A minibinder against ferredoxin, swap by swap

The starting design was a minibinder of 71 residues that laid two helices against its target, ferredoxin.

Target sequence: MSVKLQPNMMQNAYDIKICEDYWAYDNESYYIAHVETVCEKYKISPQLLFETIGECFAYLDDVRCEYCGYVCPLQIPADIPYMRSKDSWCCEVCEHAVWREHNHR

Starting binder sequence: NGDEGLSPEEHLRAELRRLRAILSRLLSQATSLSALRAARAFARGAEYAGLDLRPFERQIRRLRRKLLRQQ

Here is the predicted structure of the unmutated complex.
């Protein structure tokens, strides 16, 4: 249901809060306004914001790869409704394995 | 300031201009693969918000190749 976050071990409580606020984006307001709001709240630049969220692994644990069961990694908040609308999903590793088998001839 | 009189279309255009400016700055300042990854994460969000990424595709590819050679 909710986004799960696995921070890098070097990230402190403030880094985690930044990530939580970024991922709480509702996908209905303007994205730039959301980004600017988080930057203003924590007094950080967009560069530092995206470096911070990039070190934190965000995923869905209720959307799993149909082949291996791996959790669904997220890149942007819009991925959440998109991935949840799918009947099934195949992770990048399994997708490459299926591709190689198809093209083995 | 004076933005309250803007139509939804004018607000969207202003939004896209700001998104483009931020992405341009992030790409110009990226000196590591980590910084490039951050810029691409922003680009994905900006694309969802309506920003056309086609003008940036060549720049991103060249930057990635450059940074990979430095590793």
């Amino acid at each position: 249901m909710s986004v799960k976050l696995q921070p890098n071990m070097m990230q402190n409580a403030y880094d985690i809060k930044i990530c939580e606020d970024y991922w709480a984006y509702d996908n209905e307001s303007y994205y730039i306004a959301h980004v600017e709001t988080v930057c203003e709240k924590y007094k950080i630049s967009p560069q530092l914001l995206f470096e911070t969220i990039g070190e934190c692994f965000a995923y869905l644990d209720d959307v799993r790869c149909e082949y291996c069961g791996y959790v669904c990694p997220l890149q942007i908040p819009a991925d959440i409704p998109y991935m949840r609308s799918k009947d099934s999903w195949c992770c990048e590793v399994c997708e490459h394995a299926v591709w190689r088998e198809h093209n083995h001839r | 300031n004076g933005d309250e009189g803007l139509s939804p279309e004018e607000h969207l255009r202003a939004e896209l201009r700001r998104l483009r400016a931020i992405l341009s700055r992030l790409l110009s300042q990226a000196t590591s693969l980590s910084a490039l990854r951050a810029a691409r994460a922003f680009a994905r969000g900006a694309e969802y918000a309506g920003l056309d990424l086609r003008p940036f595709e060549r720049q991103i590819r060249r930057l990635r190749r450059k940074l990979l050679r430095q590793q």

On the binder's first helix, H11, E15, R18 and L19 gathered around target Y30, Y31 and I32, and R18 formed a salt bridge with target E36. Farther along, binder I22 and L26 reached target P46 and Q47. On the second helix, A38 and F42 rested against target F50, while R44 and Y48 met target Q75, I76 and A78.

All structures and binding effects described here were predicted by computation, and none was measured. Each step was compared with the parent, meaning the best design up to that point, and every swap was in the binder.

The first step, A46L, enlarged a second-helix alanine that only grazed target Y31. The swap was computed to be unfavorable and was dropped. The variant could not be placed reliably on the target, possibly because leucine needed more room than this spot offered.

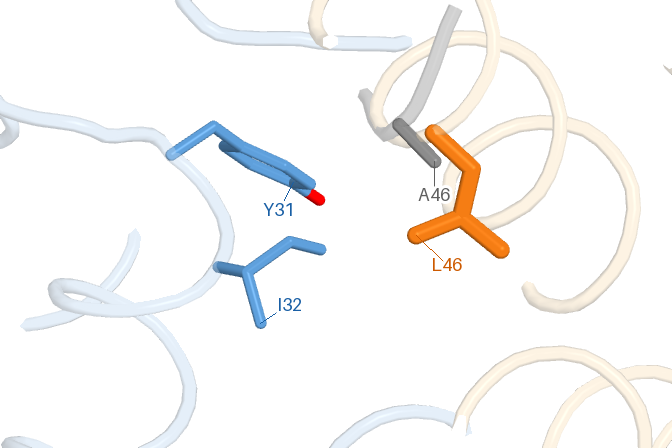
A46L beside target Y31 and I32, with the old side chain in gray, the new one in orange and target residues in blue. Only one of the repeated predictions is pictured each time, with dashes for its possible hydrogen bonds; the description keeps to bonds found in a majority of the models.

Next came L26W with A38V. The leucine had rested on target Q47, and the alanine on target F50 and E51. Together the swaps were expected to hurt, so the parent stayed. No dependable bound arrangement emerged. Either the broad indole or the branched valine could have crowded the interface.

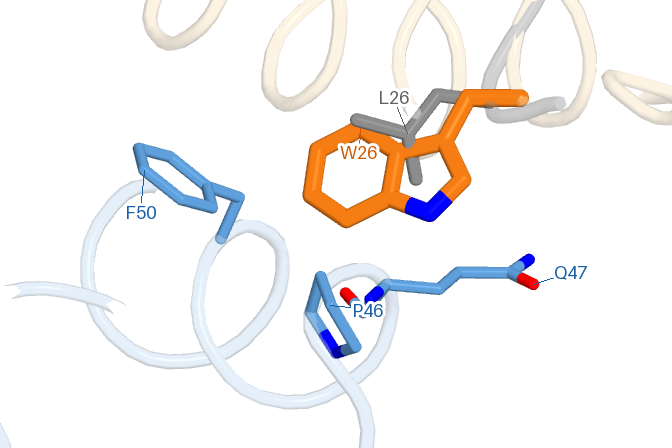
L26W near target P46, Q47 and F50, with the variant laid onto the parent's pose.

P8E replaced a first-helix proline that brushed target Y30. It was computed to be neutral and was not kept. The glutamate found no lasting partner, which suggested a peripheral position. Elsewhere, binder S34 gained a hydrogen bond to target E55, and binder I22 lost touch with target I32.

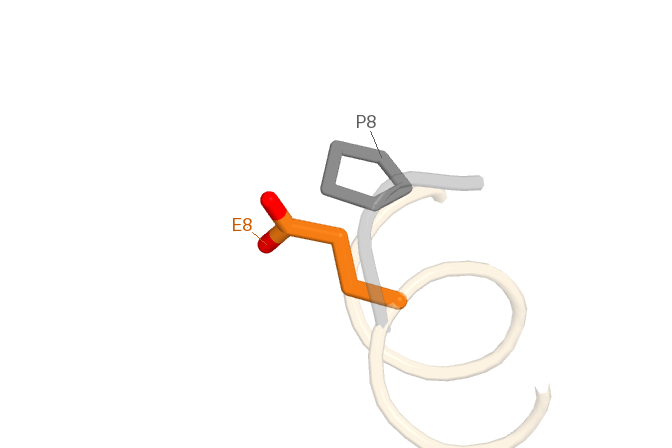
P8E, with no target residue near enough to be drawn.

The fourth step combined R18G and A38L. The arginine had lain against target I32 and paired with target E36, while the alanine faced target F50 and E51. The computed effect was unfavorable, and the variant, which had no trustworthy placement, was set aside. Glycine removed a charge and may have loosened the helix, while leucine may have been too large for its site.

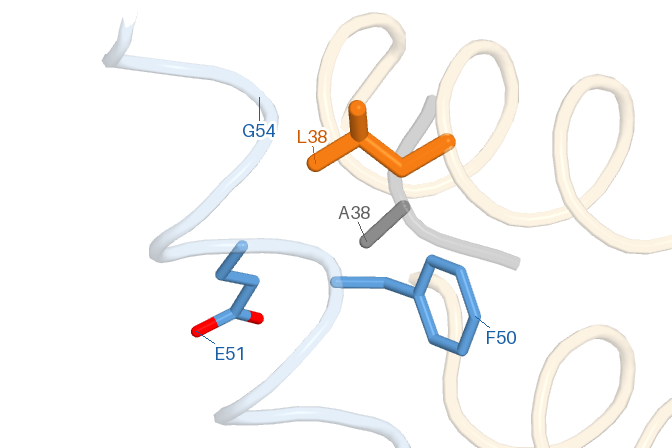
A38L with target F50, E51 and G54.

A38K changed the same alanine over target F50 and E51, this time alongside R44M, at a second-helix arginine hydrogen-bonded to target Q75. This pair was expected to hurt and was discarded. How it would sit remained uncertain. Lysine again added bulk at position 38, and methionine lacked arginine's hydrogen-bond donors, so either could have contributed.

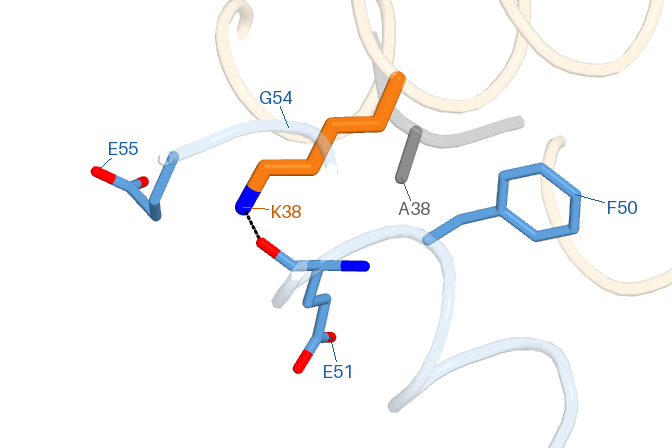
A38K among target F50, E51, G54 and E55.

In the sixth step, A41L replaced a second-helix alanine in faint contact with target F50. The swap was computed to be strongly favorable, and the variant became the parent. Leucine nestled against target F50 and I53. It probably covered a hydrophobic patch that alanine had been too short to reach, and because it came alone, the gain could be assigned to it.

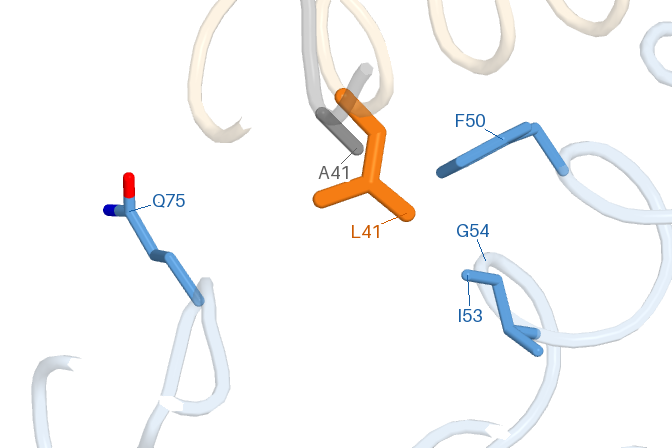
A41L with target F50, I53, G54 and Q75.

R37I and G45L followed, both on the second helix. The arginine had formed a salt bridge with target E55, and the glycine had skimmed target Y31 and I76. The combination was expected to hurt badly and was rejected. No reliable complex was predicted. A glycine facing a partner lets a helix approach closely, so leucine may have propped the surfaces apart, although the loss of the arginine could also have mattered.

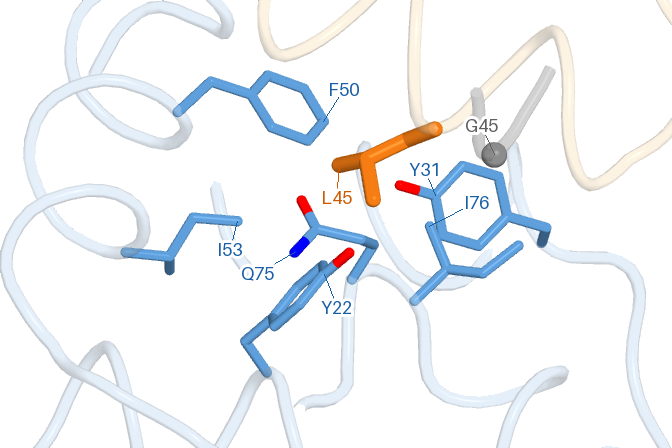
G45L amid target Y22, Y31, F50, I53, Q75 and I76.

The eighth step paired L19A, at a first-helix leucine lying on target I32, with S34R, at a second-helix serine that scarcely reached target E55. These swaps were expected to help, and both joined L41 in the parent. Binder A19 still touched target I32, and R34 formed a salt bridge with target E55. Binder E15 also gained hydrogen bonds to the backbone of target I32 and A33, while binder R18 shifted its packing from target I32 to E36. The new charge pair, a closer seating of the first helix, or both could explain the gain.

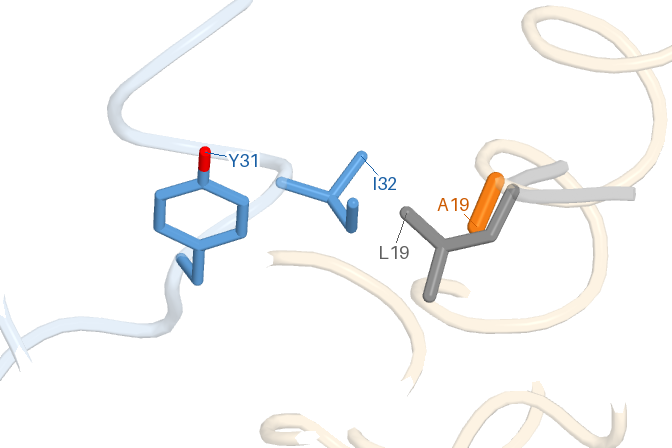
L19A beside target Y31 and I32.

E15M and R34M then exchanged two charged residues for methionine. The glutamate had touched target Y30 and I32 and hydrogen-bonded to the backbone of I32 and A33, and the arginine had paired with target E55. The result was computed to be unfavorable, leaving the parent in place. Binder M15 lay against target Y30, I32 and A33, and M34 against target E51, but the hydrogen bonds and salt bridge were gone. Nonpolar contact apparently did not make up for them.

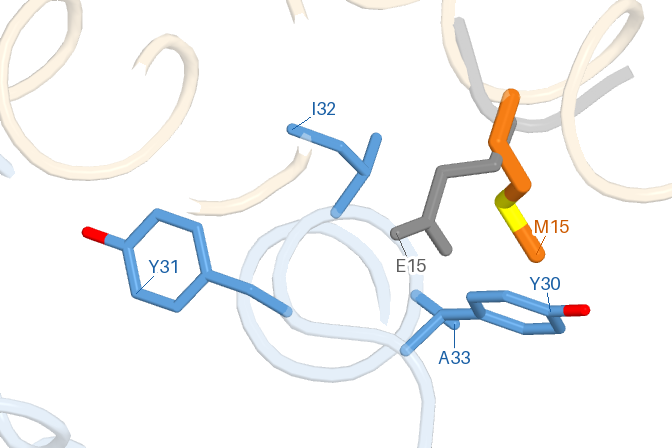
E15M with target Y30, Y31, I32 and A33.

E15V altered that same backbone-bonding glutamate, together with L41Y, at the leucine touching target F50, I53 and Q75. The pair was computed to be strongly unfavorable and was dropped. Valine kept contact with target Y30 and I32 without the hydrogen bonds, and tyrosine only brushed target F50, G54, Q75 and I76. Although binder L12 settled onto target Y30, both helices had probably lost an anchor, with the rigid ring fitting poorly where leucine had sat.

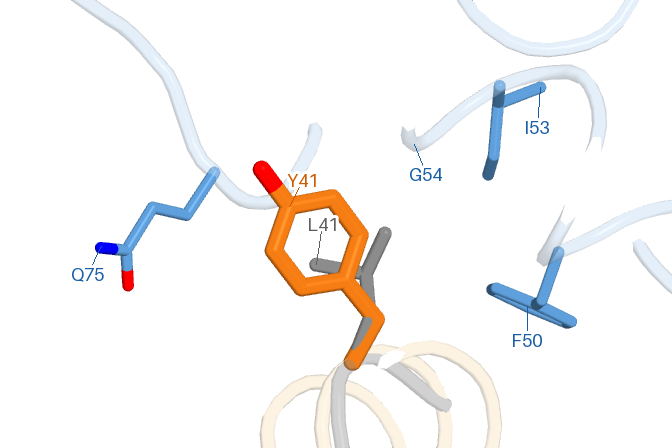
L41Y near target F50, I53, G54 and Q75.

The eleventh step, L12H, changed a first-helix leucine at the fringe of target Y30. It was expected to make little difference and was not retained. Histidine stayed just as marginal. The salt bridge from binder R37 to target E55 disappeared, a hint that it was dispensable.

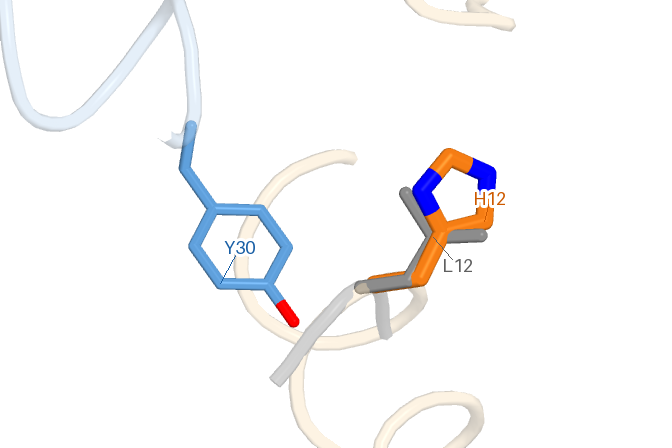
L12H beside target Y30.

S24R, at a first-helix serine with no steady target contact, came with L41R, at the leucine on target F50, I53 and Q75. The computed effect was neutral, and the parent stood. Binder R24 found no partner, but R41 lay along target F50 and I53 and hydrogen-bonded to the side chain and backbone of Q75. Binder R44 lost its own bond to target Q75, and R37 its bridge to target E55. Arginine's flexible hydrocarbon stem plausibly stood in for leucine while its tip reached polar atoms.

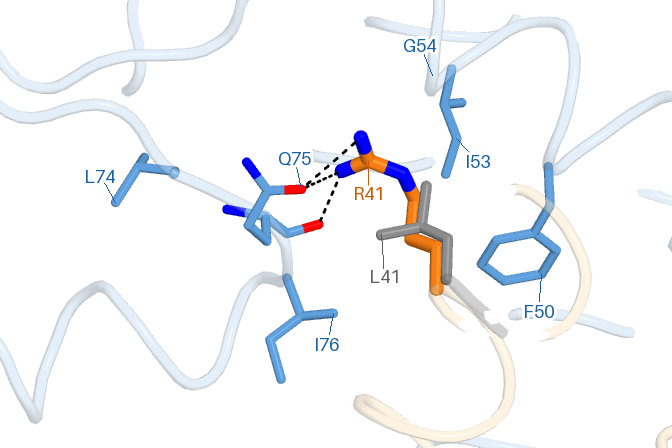
L41R among target F50, I53, G54, L74, Q75 and I76.

Q29G removed a first-helix side chain that lightly touched target Q47. It was expected neither to help nor to hurt, and was left behind. Glycine remained at the edge of target Q47. Binder R37, L41 and R44 lost contacts with target E55, Q75 and D79, respectively, which suggested that these contributed little.

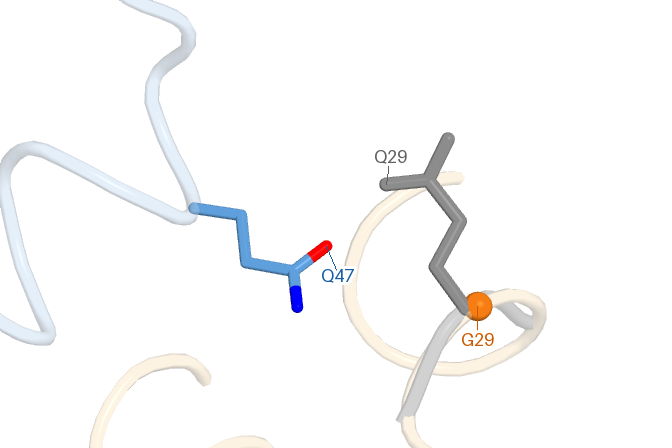
Q29G next to target Q47.

With H11I, the change fell on a first-helix histidine resting against target Y30. This was computed to be about even with the parent, which stayed. Isoleucine covered the same ring, so the contact did not seem to require histidine. Binder R34 gained a salt bridge to target E51, while binder R44 lost one to target D79.

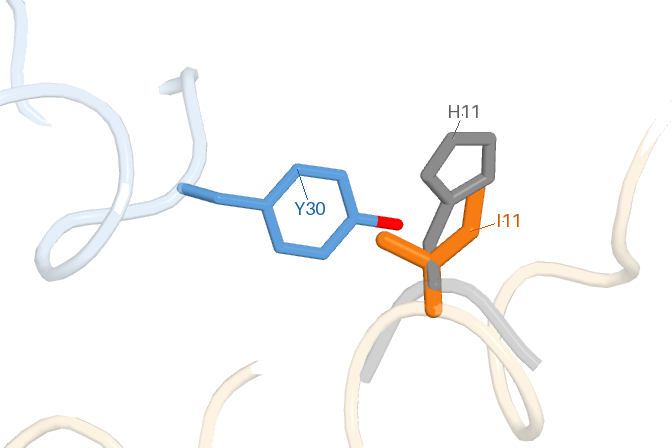
H11I beside target Y30.

The fifteenth step joined A46V and Y48F on the second helix. The alanine had grazed target Y31 and I32, and the tyrosine had leaned on target I76 and A78. The swaps were expected to hurt and were not adopted. Valine pressed against target Y31 and I32, while phenylalanine kept the tyrosine's partners. Binder E15 lost its bond to target A33, binder R18 moved its packing from target E36 to I32, and binder R34 gained a bridge to target E51. Given the earlier A46L result, bulk at position 46 was the likelier cause, though the missing hydroxyl could not be excluded.

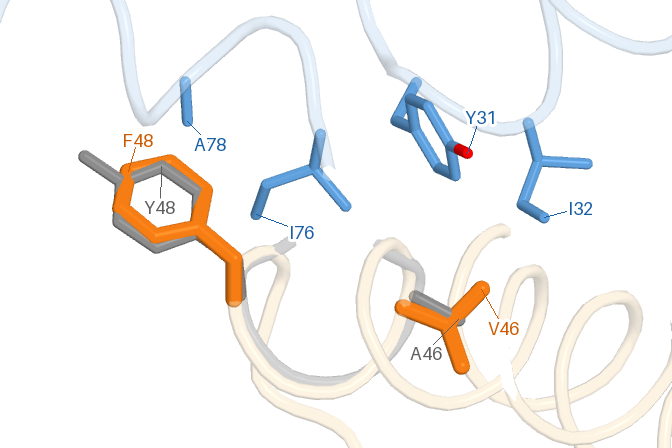
Y48F and A46V with target Y31, I32, I76 and A78.

L26N and Q29H altered the first helix where leucine lay on target P46 and Q47 and glutamine just reached Q47. They were computed to be neutral together, and neither was kept. Asparagine left target P46 but touched and hydrogen-bonded to Q47, while histidine made no steady contact. The backbone of binder A35 also bonded to target Q47, as binder R37 and L41 let go of target E55 and Q75. Polar gains may have balanced the losses.

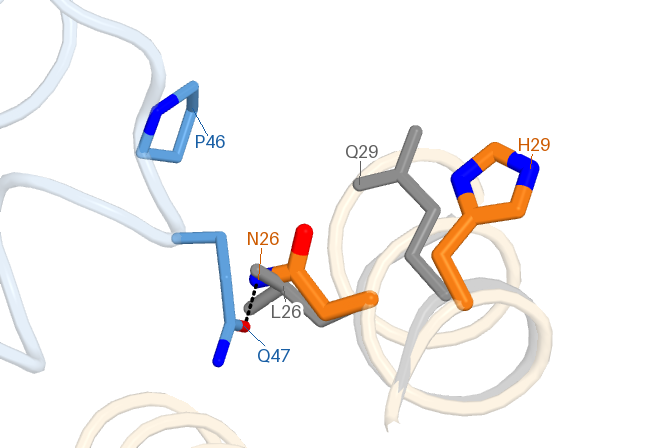
L26N and Q29H near target P46 and Q47.

L26M revisited the leucine on target P46 and Q47, accompanied by Y48A, at the tyrosine on target I76 and A78. The pair was computed to be favorable, and both swaps passed into the parent. Methionine held the same partners as leucine, whereas alanine barely reached the tyrosine's. Binder R34 added a salt bridge to target E51, the backbone of binder A35 bonded to target Q47, and binder R37 lost its bridge to target E55. A flexible methionine or the removal of a bulky ring may have let the helices settle, but the local contacts alone did not explain the gain.

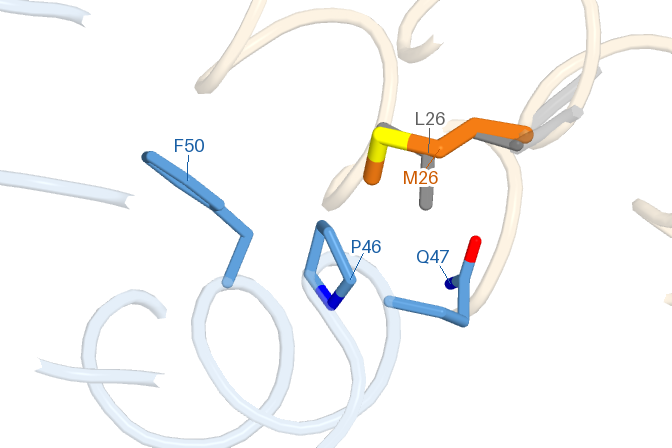
L26M with target P46, Q47 and F50.

A38Y and F42I changed the second helix where alanine met target F50 and E51 and phenylalanine spanned target I32 and F50. The combination was expected to hurt, and the parent was retained. Tyrosine spread over target F50, E51, G54 and E55, hydrogen-bonding to E55, while isoleucine kept only F50. Binder L12, R37 and A46 gained contacts, but R18, M26 and R34 lost some. Despite its wider reach, the tyrosine may have displaced the helix, or the smaller isoleucine may have left a gap by target I32.

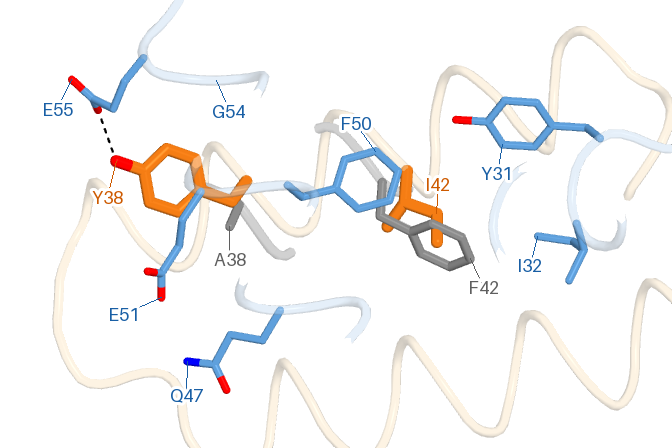
A38Y and F42I among target Y31, I32, Q47, F50, E51, G54 and E55.

The best design overall carried L19A, L26M, S34R, A41L and Y48A. It was computed to be far more favorable than the start, and its interface was predicted with confidence.

Final binder sequence: NGDEGLSPEEHLRAELRRARAILSRMLSQATSLRALRAARLFARGAEAAGLDLRPFERQIRRLRRKLLRQQ

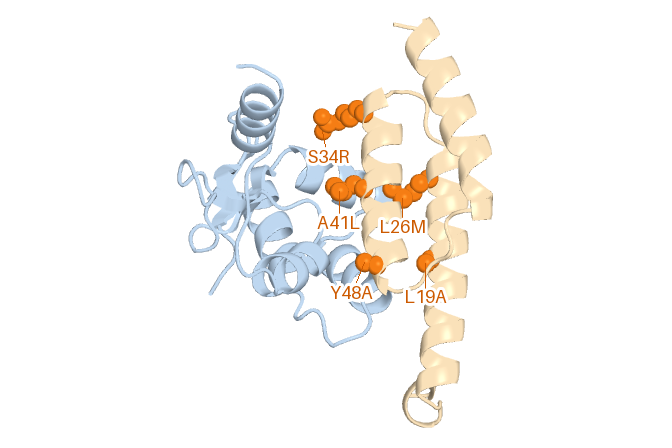
The whole final complex, with the target in pale blue, the binder in pale orange and side chains that differ from the start as orange spheres.

Taken together, the predictions favored a binder that covered target F50 and I53 with an aliphatic side chain at position 41. Leucine gave the clearest gain, arginine was tolerated, and tyrosine appeared only in a much poorer variant. Binder F42 extended the hydrophobic contact to target I32. Around this center, the favored designs placed E15 against the backbone of target Y31 to A33, R18 against target E36, R34 against target E51 and E55, and R44 against target Q75, although none of these was changed alone.

Elsewhere on the binder, the predictions favored alanine at 19 and 48 and methionine at 26, each as part of a pair, and were indifferent to the swaps tried at 8, 11, 12, 24 and 29. They argued against trading the polar anchors for nonpolar residues, and against bulk where the second helix ran close to the target. Every variant that enlarged A38, G45 or A46 was expected to hurt, so small side chains remained the favored choice there, with the evidence most direct at position 46.